Editing a minibinder against the bacterial protein COG2929

Target, COG2929 (possibly a single domain of it): MDFEYDINKSKQNKEKHNIDFEEAKLLWNDYNLIELPSKNNDNLENRFLLIGKIEKNYYTSIVTYRKEIIRIISVRRSRKKEIELYEKNR

Starting binder: RKITLDDFKKILKRNPRLYDFYERLIKLSPEKQEEIFNLFMEAFEIVRAAEGEEEEEELSASDFEAFLNRLFAEPSSSFLFNQESLLDQ

Folding the sequences together gives this model.
């Protein structure tokens, strides 16, 4: 599984959310990872919201797909409602 | 103006991609239909809140319909797979 991302965005994400996009790759080890289509605001590429776990913590990521490459846009700790959906869905 | 279970069923019925799910849903008890509808609404609301754009806009049936069509177009969606298993109960 191949990933890409903007290195500066990854560094900014680490500063703001204490996780960078290399660490975020671990979300794809979660068999229960939820993927939901999100509304596109730019019409460039379809975006997806992913909800999953890394160890004992829940994270929500925004991604887009370029062929078979996953482009990571952002990642943060999941909100309460996102965790609830994840647990209802597993 | 609130999206209802009836709205959900009408959307499923009129969209070719969603029709098989509709046929299986309507065979369930009203309570199970509502449970499944609420899960799709929760997912829709989560996606809208997480986008951060126009988050104060009202949830519309046409936006929900677009969300459902995008969701059902993704064949490997784990969310959709689990909802389909509820149809078998």
């Amino acid at each position: 599984m191949d990933f890409e991302y903007d290195i500066n965005k990854s560094k900014q994400n680490k500063e703001k959310h204490n996780i960078d996009f290399e660490e975020a790759k671990l979300l794809w080890n979660d068999y229960n990872l939820i993927e939901l289509p999100s509304k596109n605001n730019d019409n460039l590429e379809n975006r997806f919201l992913l909800i999953g776990k890394i160890e004992k913590n829940y994270y929500t990521s925004i991604v887009t797909y370029r062929k078979e490459i996953i482009r990571i846009i952002s990642v943060r700790r999941s909100r309460k409602k996102e965790i609830e959906l994840y647990e209802k869905n597993r | 103006r609130k999206i209802t279970l009836d709205d959900f069923k009408k959307i499923l019925k009129r969209n070719p991609r969603l029709y098989d799910f509709y046929e299986r849903l309507i065979k369930l008890s009203p309570e199970k239909q509502e449970e499944i509808f609420n899960l799709f609404m929760e997912a829709f609301e989560i996606v809208r809140a997480a986008e951060g754009e126009e988050e104060e806009e009202e949830l519309s049936a046409s936006d929900f319909e677009a969300f459902l069509n995008r969701l059902f177009a993704e064949p490997s969606s784990s969310f959709l797979f689990n909802q389909e298993s509820l149809l078998d109960q």

All structures and binding outcomes here came from prediction, and none was measured.

Variant D63E came out at parity with the starting binder in predicted affinity. The binder's Asp63, in helix 4, had only grazed target Lys39, and the longer glutamate found no steady partner. The starting binder remained the incumbent.

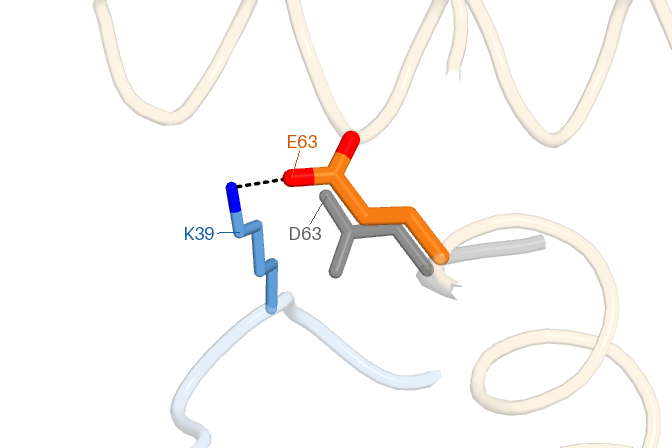
D63E near target Lys39, with the old side chain in gray, the new one in orange and target residues in blue. Each close-up shows one of several predicted models, with close polar atoms joined by dashes; only those that persist from model to model count as bonds in the text.

Modelling E42W with N82V showed unaltered binding. In binder helix 3, Glu42 gave up a salt bridge to target Lys88, while tryptophan lay against target Glu84, Leu85 and Lys88. In helix 5, Val82 still touched target Asn89 but lacked Asn82's hydrogen bond to its backbone. Added packing may have offset the lost polar contacts.

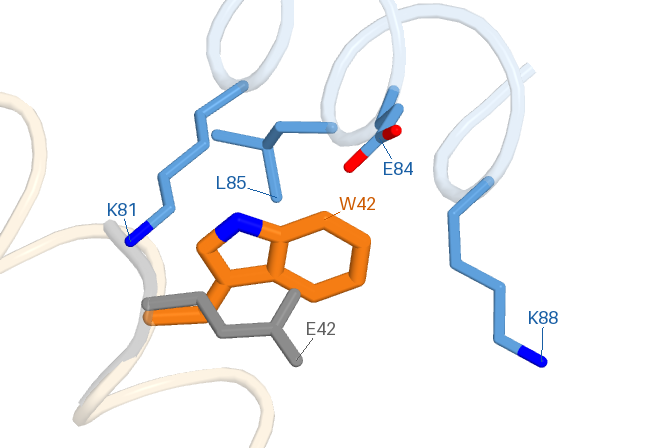
E42W with target Lys81, Glu84, Leu85 and Lys88.

The binder bearing L39K and R70K was predicted to engage the target as tightly as the incumbent. Binder Leu39 had rested on target Lys88, which the like-charged lysine hardly reached. Binder Lys70 kept the arginine's contact with target Pro37 and added a hydrogen bond to the backbone of target Ser38, possibly an even trade.

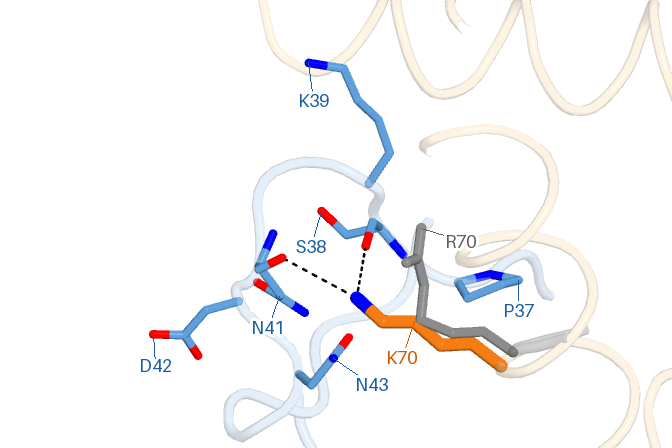
R70K beside the target stretch that includes Pro37, Ser38 and Lys39.

Predicted affinity for the A49K variant stayed the same. Binder Ala49 had hydrogen-bonded through its backbone to target Arg79, whereas lysine only brushed that residue. Binder Ile46 meanwhile picked up target Leu49, a contact that would come and go regardless of outcome.

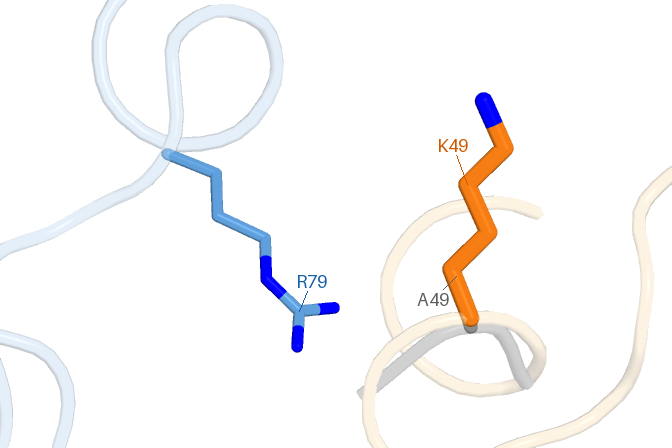
A49K next to target Arg79.

Computed binding after L71D and N82Q was far weaker. Binder Asp71 still sat on target Pro37, but put a charge where leucine had offered a hydrophobic surface, which probably cost desolvation energy. Binder Gln82 left target Asn89 and only skimmed Leu33. Binder Ser77 gained a hydrogen bond to target Glu35, but Ser78 lost its bond to the target's Leu33 backbone and Leu39 came off target Lys88. Either edit could have been responsible.

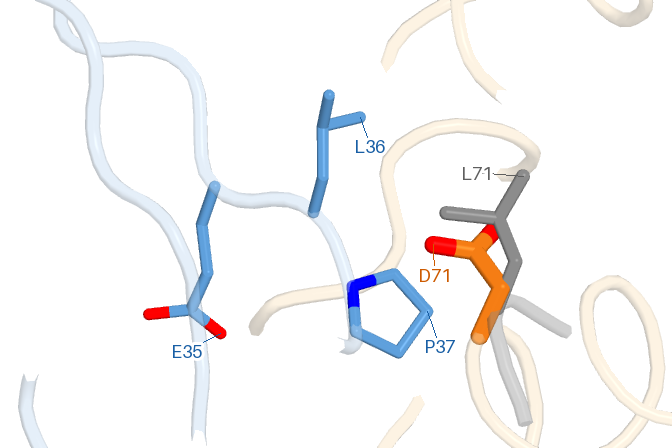
L71D with target Glu35, Leu36 and Pro37.

Variant Q83R gave no change in predicted affinity. Binder Gln83 had hydrogen-bonded to target Asn89, and arginine made no lasting contact, so that bond was apparently dispensable.

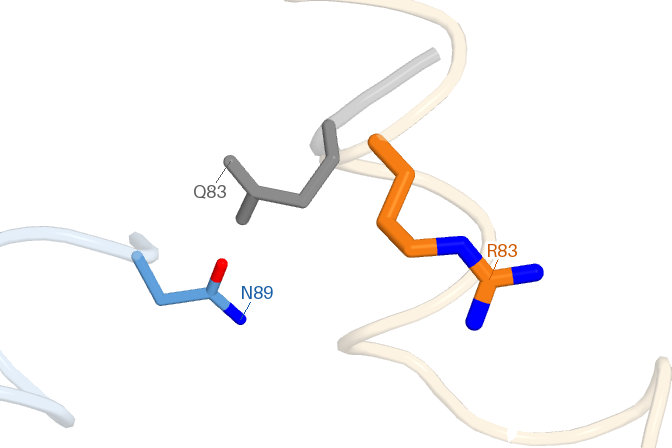
Q83R near target Asn89.

For A43W, the model indicated impaired binding. Binder Ala43 had fitted against target Leu36, yet the much larger tryptophan made only glancing contact with Leu36 and Leu85. Binder Leu39, Ile46 and Ser78 lost their contacts with target Lys88, Glu82 and Leu33 respectively, despite new packing from binder Ala50 and Leu80. My reading is that the ring did not fit and shifted helix 3.

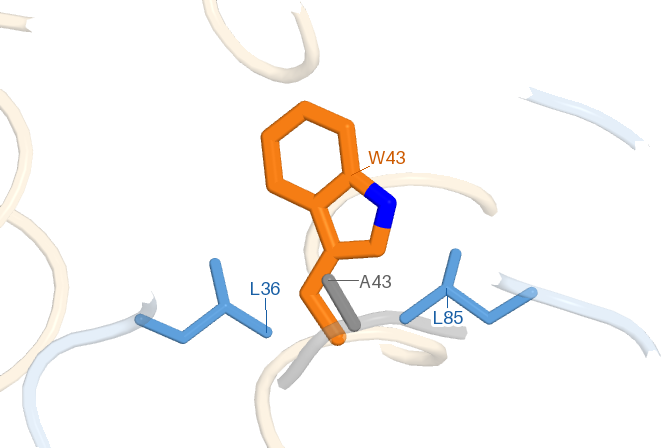
A43W with target Leu36 and Leu85.

With E51P and F67Y, the binder was expected to hold the target less tightly than the incumbent did. Binder Glu51 had packed against and hydrogen-bonded to target Ser38 and Lys39; proline lost all of that and barely reached target Arg79. Binder Tyr67 stayed on target Pro37 as phenylalanine had. Proline, lacking a backbone NH, may have distorted the end of helix 3, although the added hydroxyl could also have mattered.

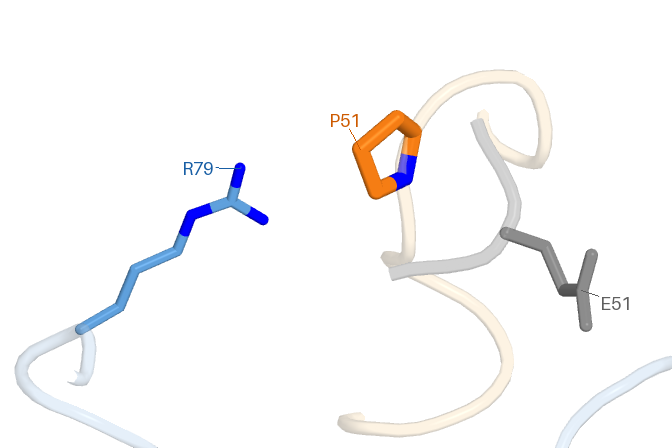
E51P and target Arg79, with the old binder laid onto the new pose.

Predicted affinity held level for E53S with S78I. Glu53, in a binder loop, had been just within reach of target Lys39, and serine had no stable contact. Binder Ile78 replaced the serine's hydrogen bond to the target's Leu33 backbone with packing on Leu33 and Ile34, which plausibly served as well.

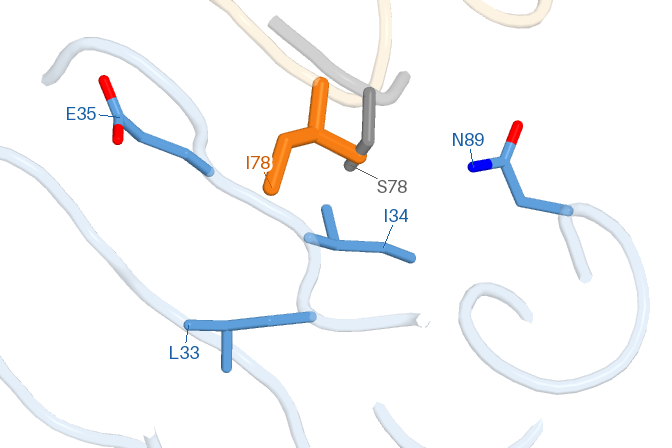
S78I with target Leu33, Ile34, Glu35 and Asn89.

Modelled binding after E51R and E53D was about the same. Binder Arg51 still leaned on target Lys39 but lost the glutamate's hydrogen bonds, and Asp53 had no steady partner. Since a charge reversal was tolerated, losing those bonds seemed an insufficient explanation for the earlier proline variant.

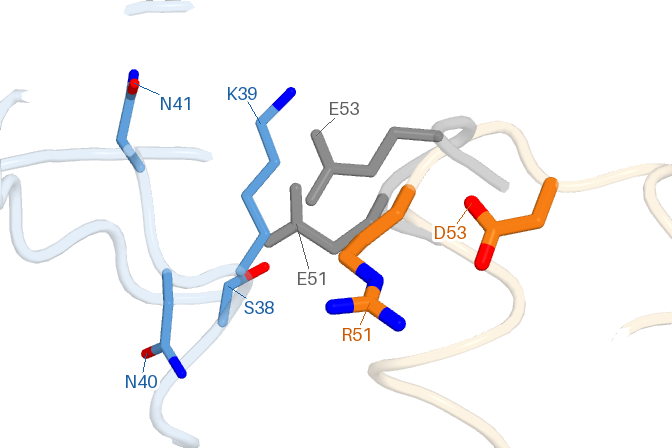
E51R and E53D beside target Ser38, Lys39, Asn40 and Asn41.

Variant L71S with S78Y brought a loss of predicted affinity. Binder Ser71 scarcely reached target Pro37, and Tyr78 traded the hydrogen bond to target Leu33 for a faint touch on Glu35. Binder Leu39 and Asn82 also let go of target Lys88 and Asn89. Both variants with a polar residue at 71 had now suffered, suggesting that Pro37 prefers hydrophobic cover, though neither tested that edit alone.

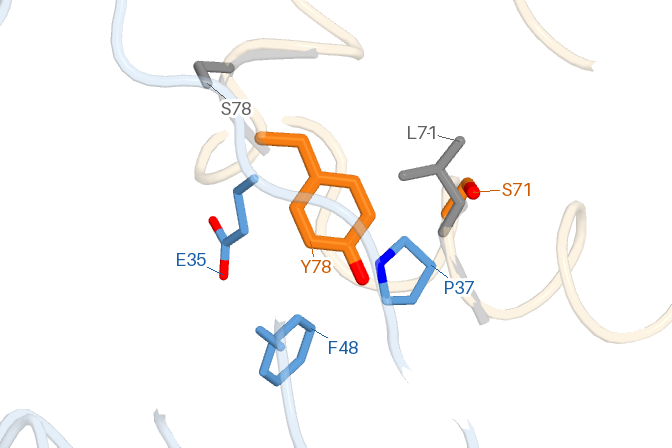
S78Y and L71S with target Glu35, Pro37 and Phe48, the old binder laid onto the new pose.

The model's output for N82Y was improved binding. Binder Asn82 had packed on target Asn89 and hydrogen-bonded to its backbone. Tyrosine kept the packing and bonded to the backbone of target Lys88 instead. A broad, rigid ring with a hydroxyl at its tip probably suited the end of this target helix better than a small amide. N82Y was carried forward in the new incumbent.

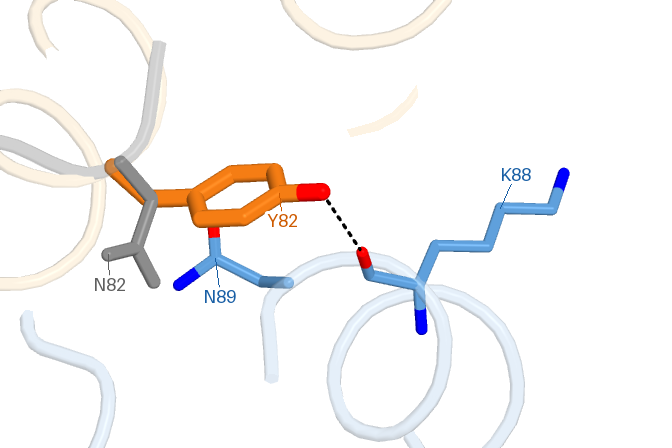
N82Y with target Lys88 and Asn89.

The binder carrying A43P and E54D was predicted to bind less tightly than this incumbent. Binder Pro43 still touched target Leu36, and position 54 had no steady contact before or after. Binder Leu39 and Glu42 stopped packing on target Lys88, and Ile46 left target Glu82. A proline within helix 3 was the likelier cause, since it could displace neighbours on both sides.

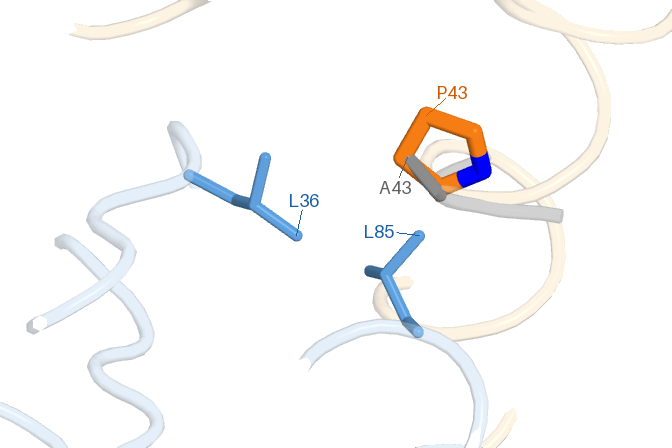
A43P with target Leu36 and Leu85.

Predicted affinity for the M41L variant did not move. Neither methionine nor leucine at this helix 3 position made steady contact with the target. Neighbouring Glu42 lost its packing on target Lys88 at no evident cost.

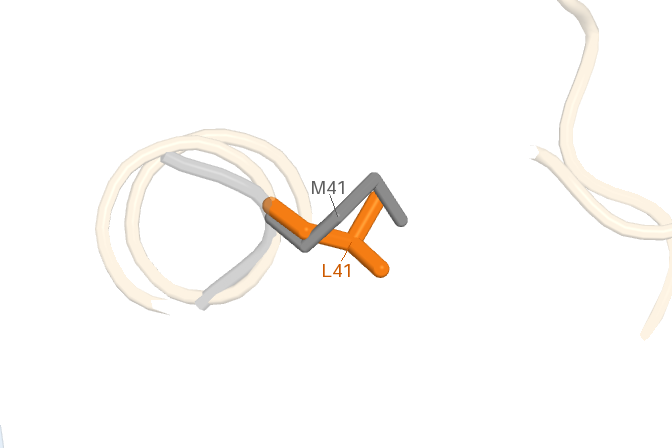
M41L, with no target residue close enough to be drawn.

Binding after A49W was computed to be weaker. In this incumbent, binder Ala49 only grazed target Arg79. Tryptophan lay on target Lys81 instead, while binder Glu42 stopped packing on target Lys88. The contacts did not clearly explain the loss. As lysine had been tolerated here, the rigid bulk of the ring may have been the trouble.

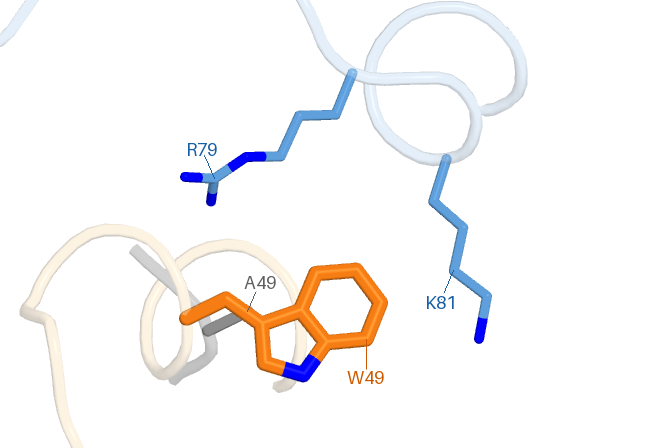
A49W with target Arg79 and Lys81.

Variant E51Q matched the incumbent in predicted affinity. Glutamine kept the hydrogen bond to target Ser38 but dropped the contacts with Lys39, and binder Arg70 gained a bond to the backbone of target Arg47. Again, position 51 appeared not to need a negative charge.

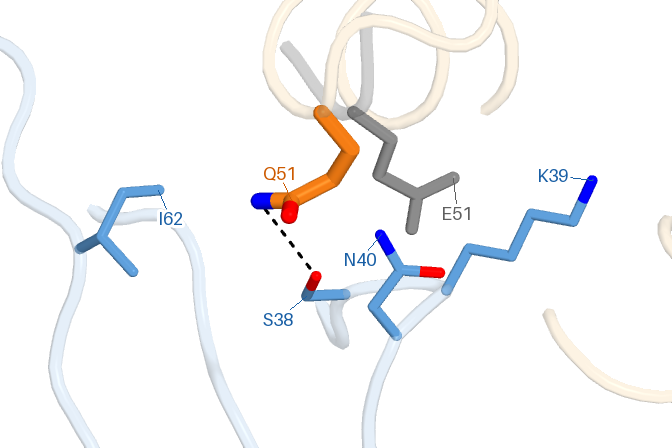
E51Q with target Ser38, Lys39, Asn40 and Ile62.

Modelling I46V with E74I showed improved binding. Binder Val46 packed on target Lys81, Glu82 and Leu85 just as isoleucine had. Glu74, in a binder loop, had touched target Phe48 while sitting near the like-charged target Glu35; isoleucine removed that charge and packed on Glu35, Leu36 and Phe48. Binder Ala43 also reached target Leu85, and Ala49 regained its backbone hydrogen bond to target Arg79. Relief of repulsion, a closer seat for helix 3, or both could explain the gain. The pair was carried forward in the new incumbent.

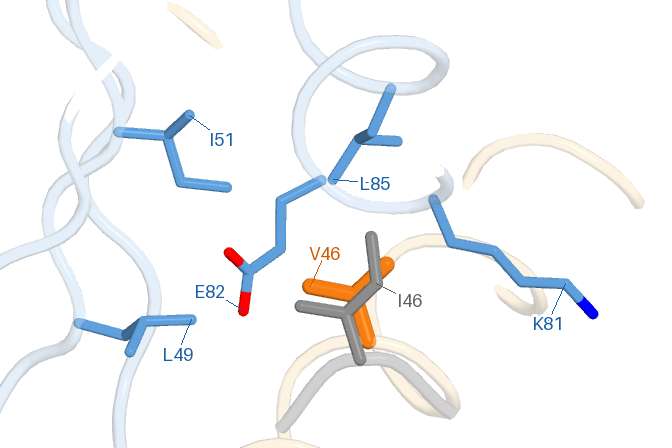
I46V with target Leu49, Ile51, Lys81, Glu82 and Leu85.

The binder bearing S78V was expected to engage the target about as tightly as the incumbent. Valine exchanged the serine's hydrogen bond to the target's Leu33 backbone for packing on target Asn32. The edit was not kept.

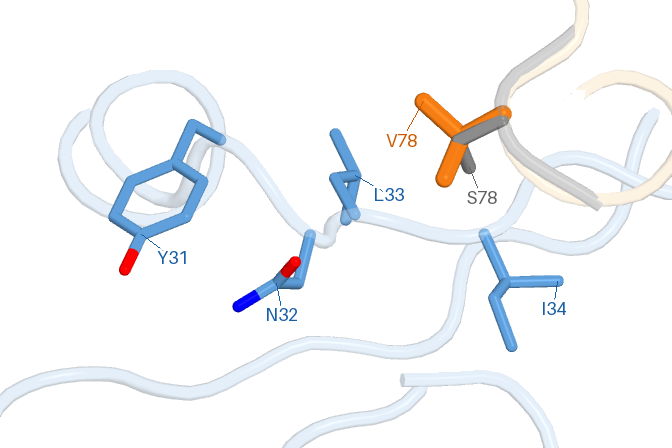
S78V with target Tyr31, Asn32, Leu33 and Ile34.

The best design overall carried I46V, E74I and N82Y. It had a confidently modelled interface and far better predicted binding than the starting binder.

Final binder: RKITLDDFKKILKRNPRLYDFYERLIKLSPEKQEEIFNLFMEAFEVVRAAEGEEEEEELSASDFEAFLNRLFAIPSSSFLFYQESLLDQ

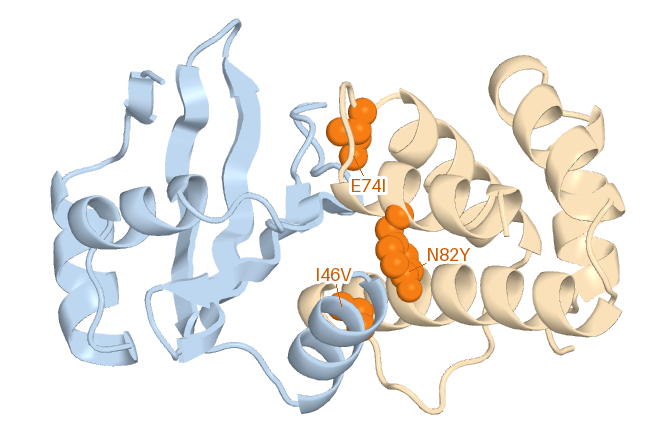
The final complex, with the target in pale blue, the binder in pale orange and the side chains that differ from the start as orange spheres.

For this target, the predictions favored nonpolar cover over the strand around Leu36 and Pro37. Binder Ala43, Val47, Ile74 and Phe79 met target Leu36, while Phe67, Arg70 and Leu71 met target Pro37. They pointed to a small, helix-friendly residue at binder position 43, a hydrophobic one at 71, and a branched aliphatic one at 46, facing target Lys81, Glu82 and Leu85. At 74, a hydrophobic side chain looked preferable to an acid beside target Glu35, although that edit was only tested together with I46V. The best-isolated preference was tyrosine at 82, packing on target Asn89 and hydrogen-bonding to the Lys88 backbone.

The models were relaxed about polar contacts, accepting glutamine or arginine at binder position 51, valine or isoleucine at 78, and arginine at 83. They disfavored tryptophan at 43 or 49 and, on the evidence of paired edits, proline in helix 3 and polar replacements for Leu71.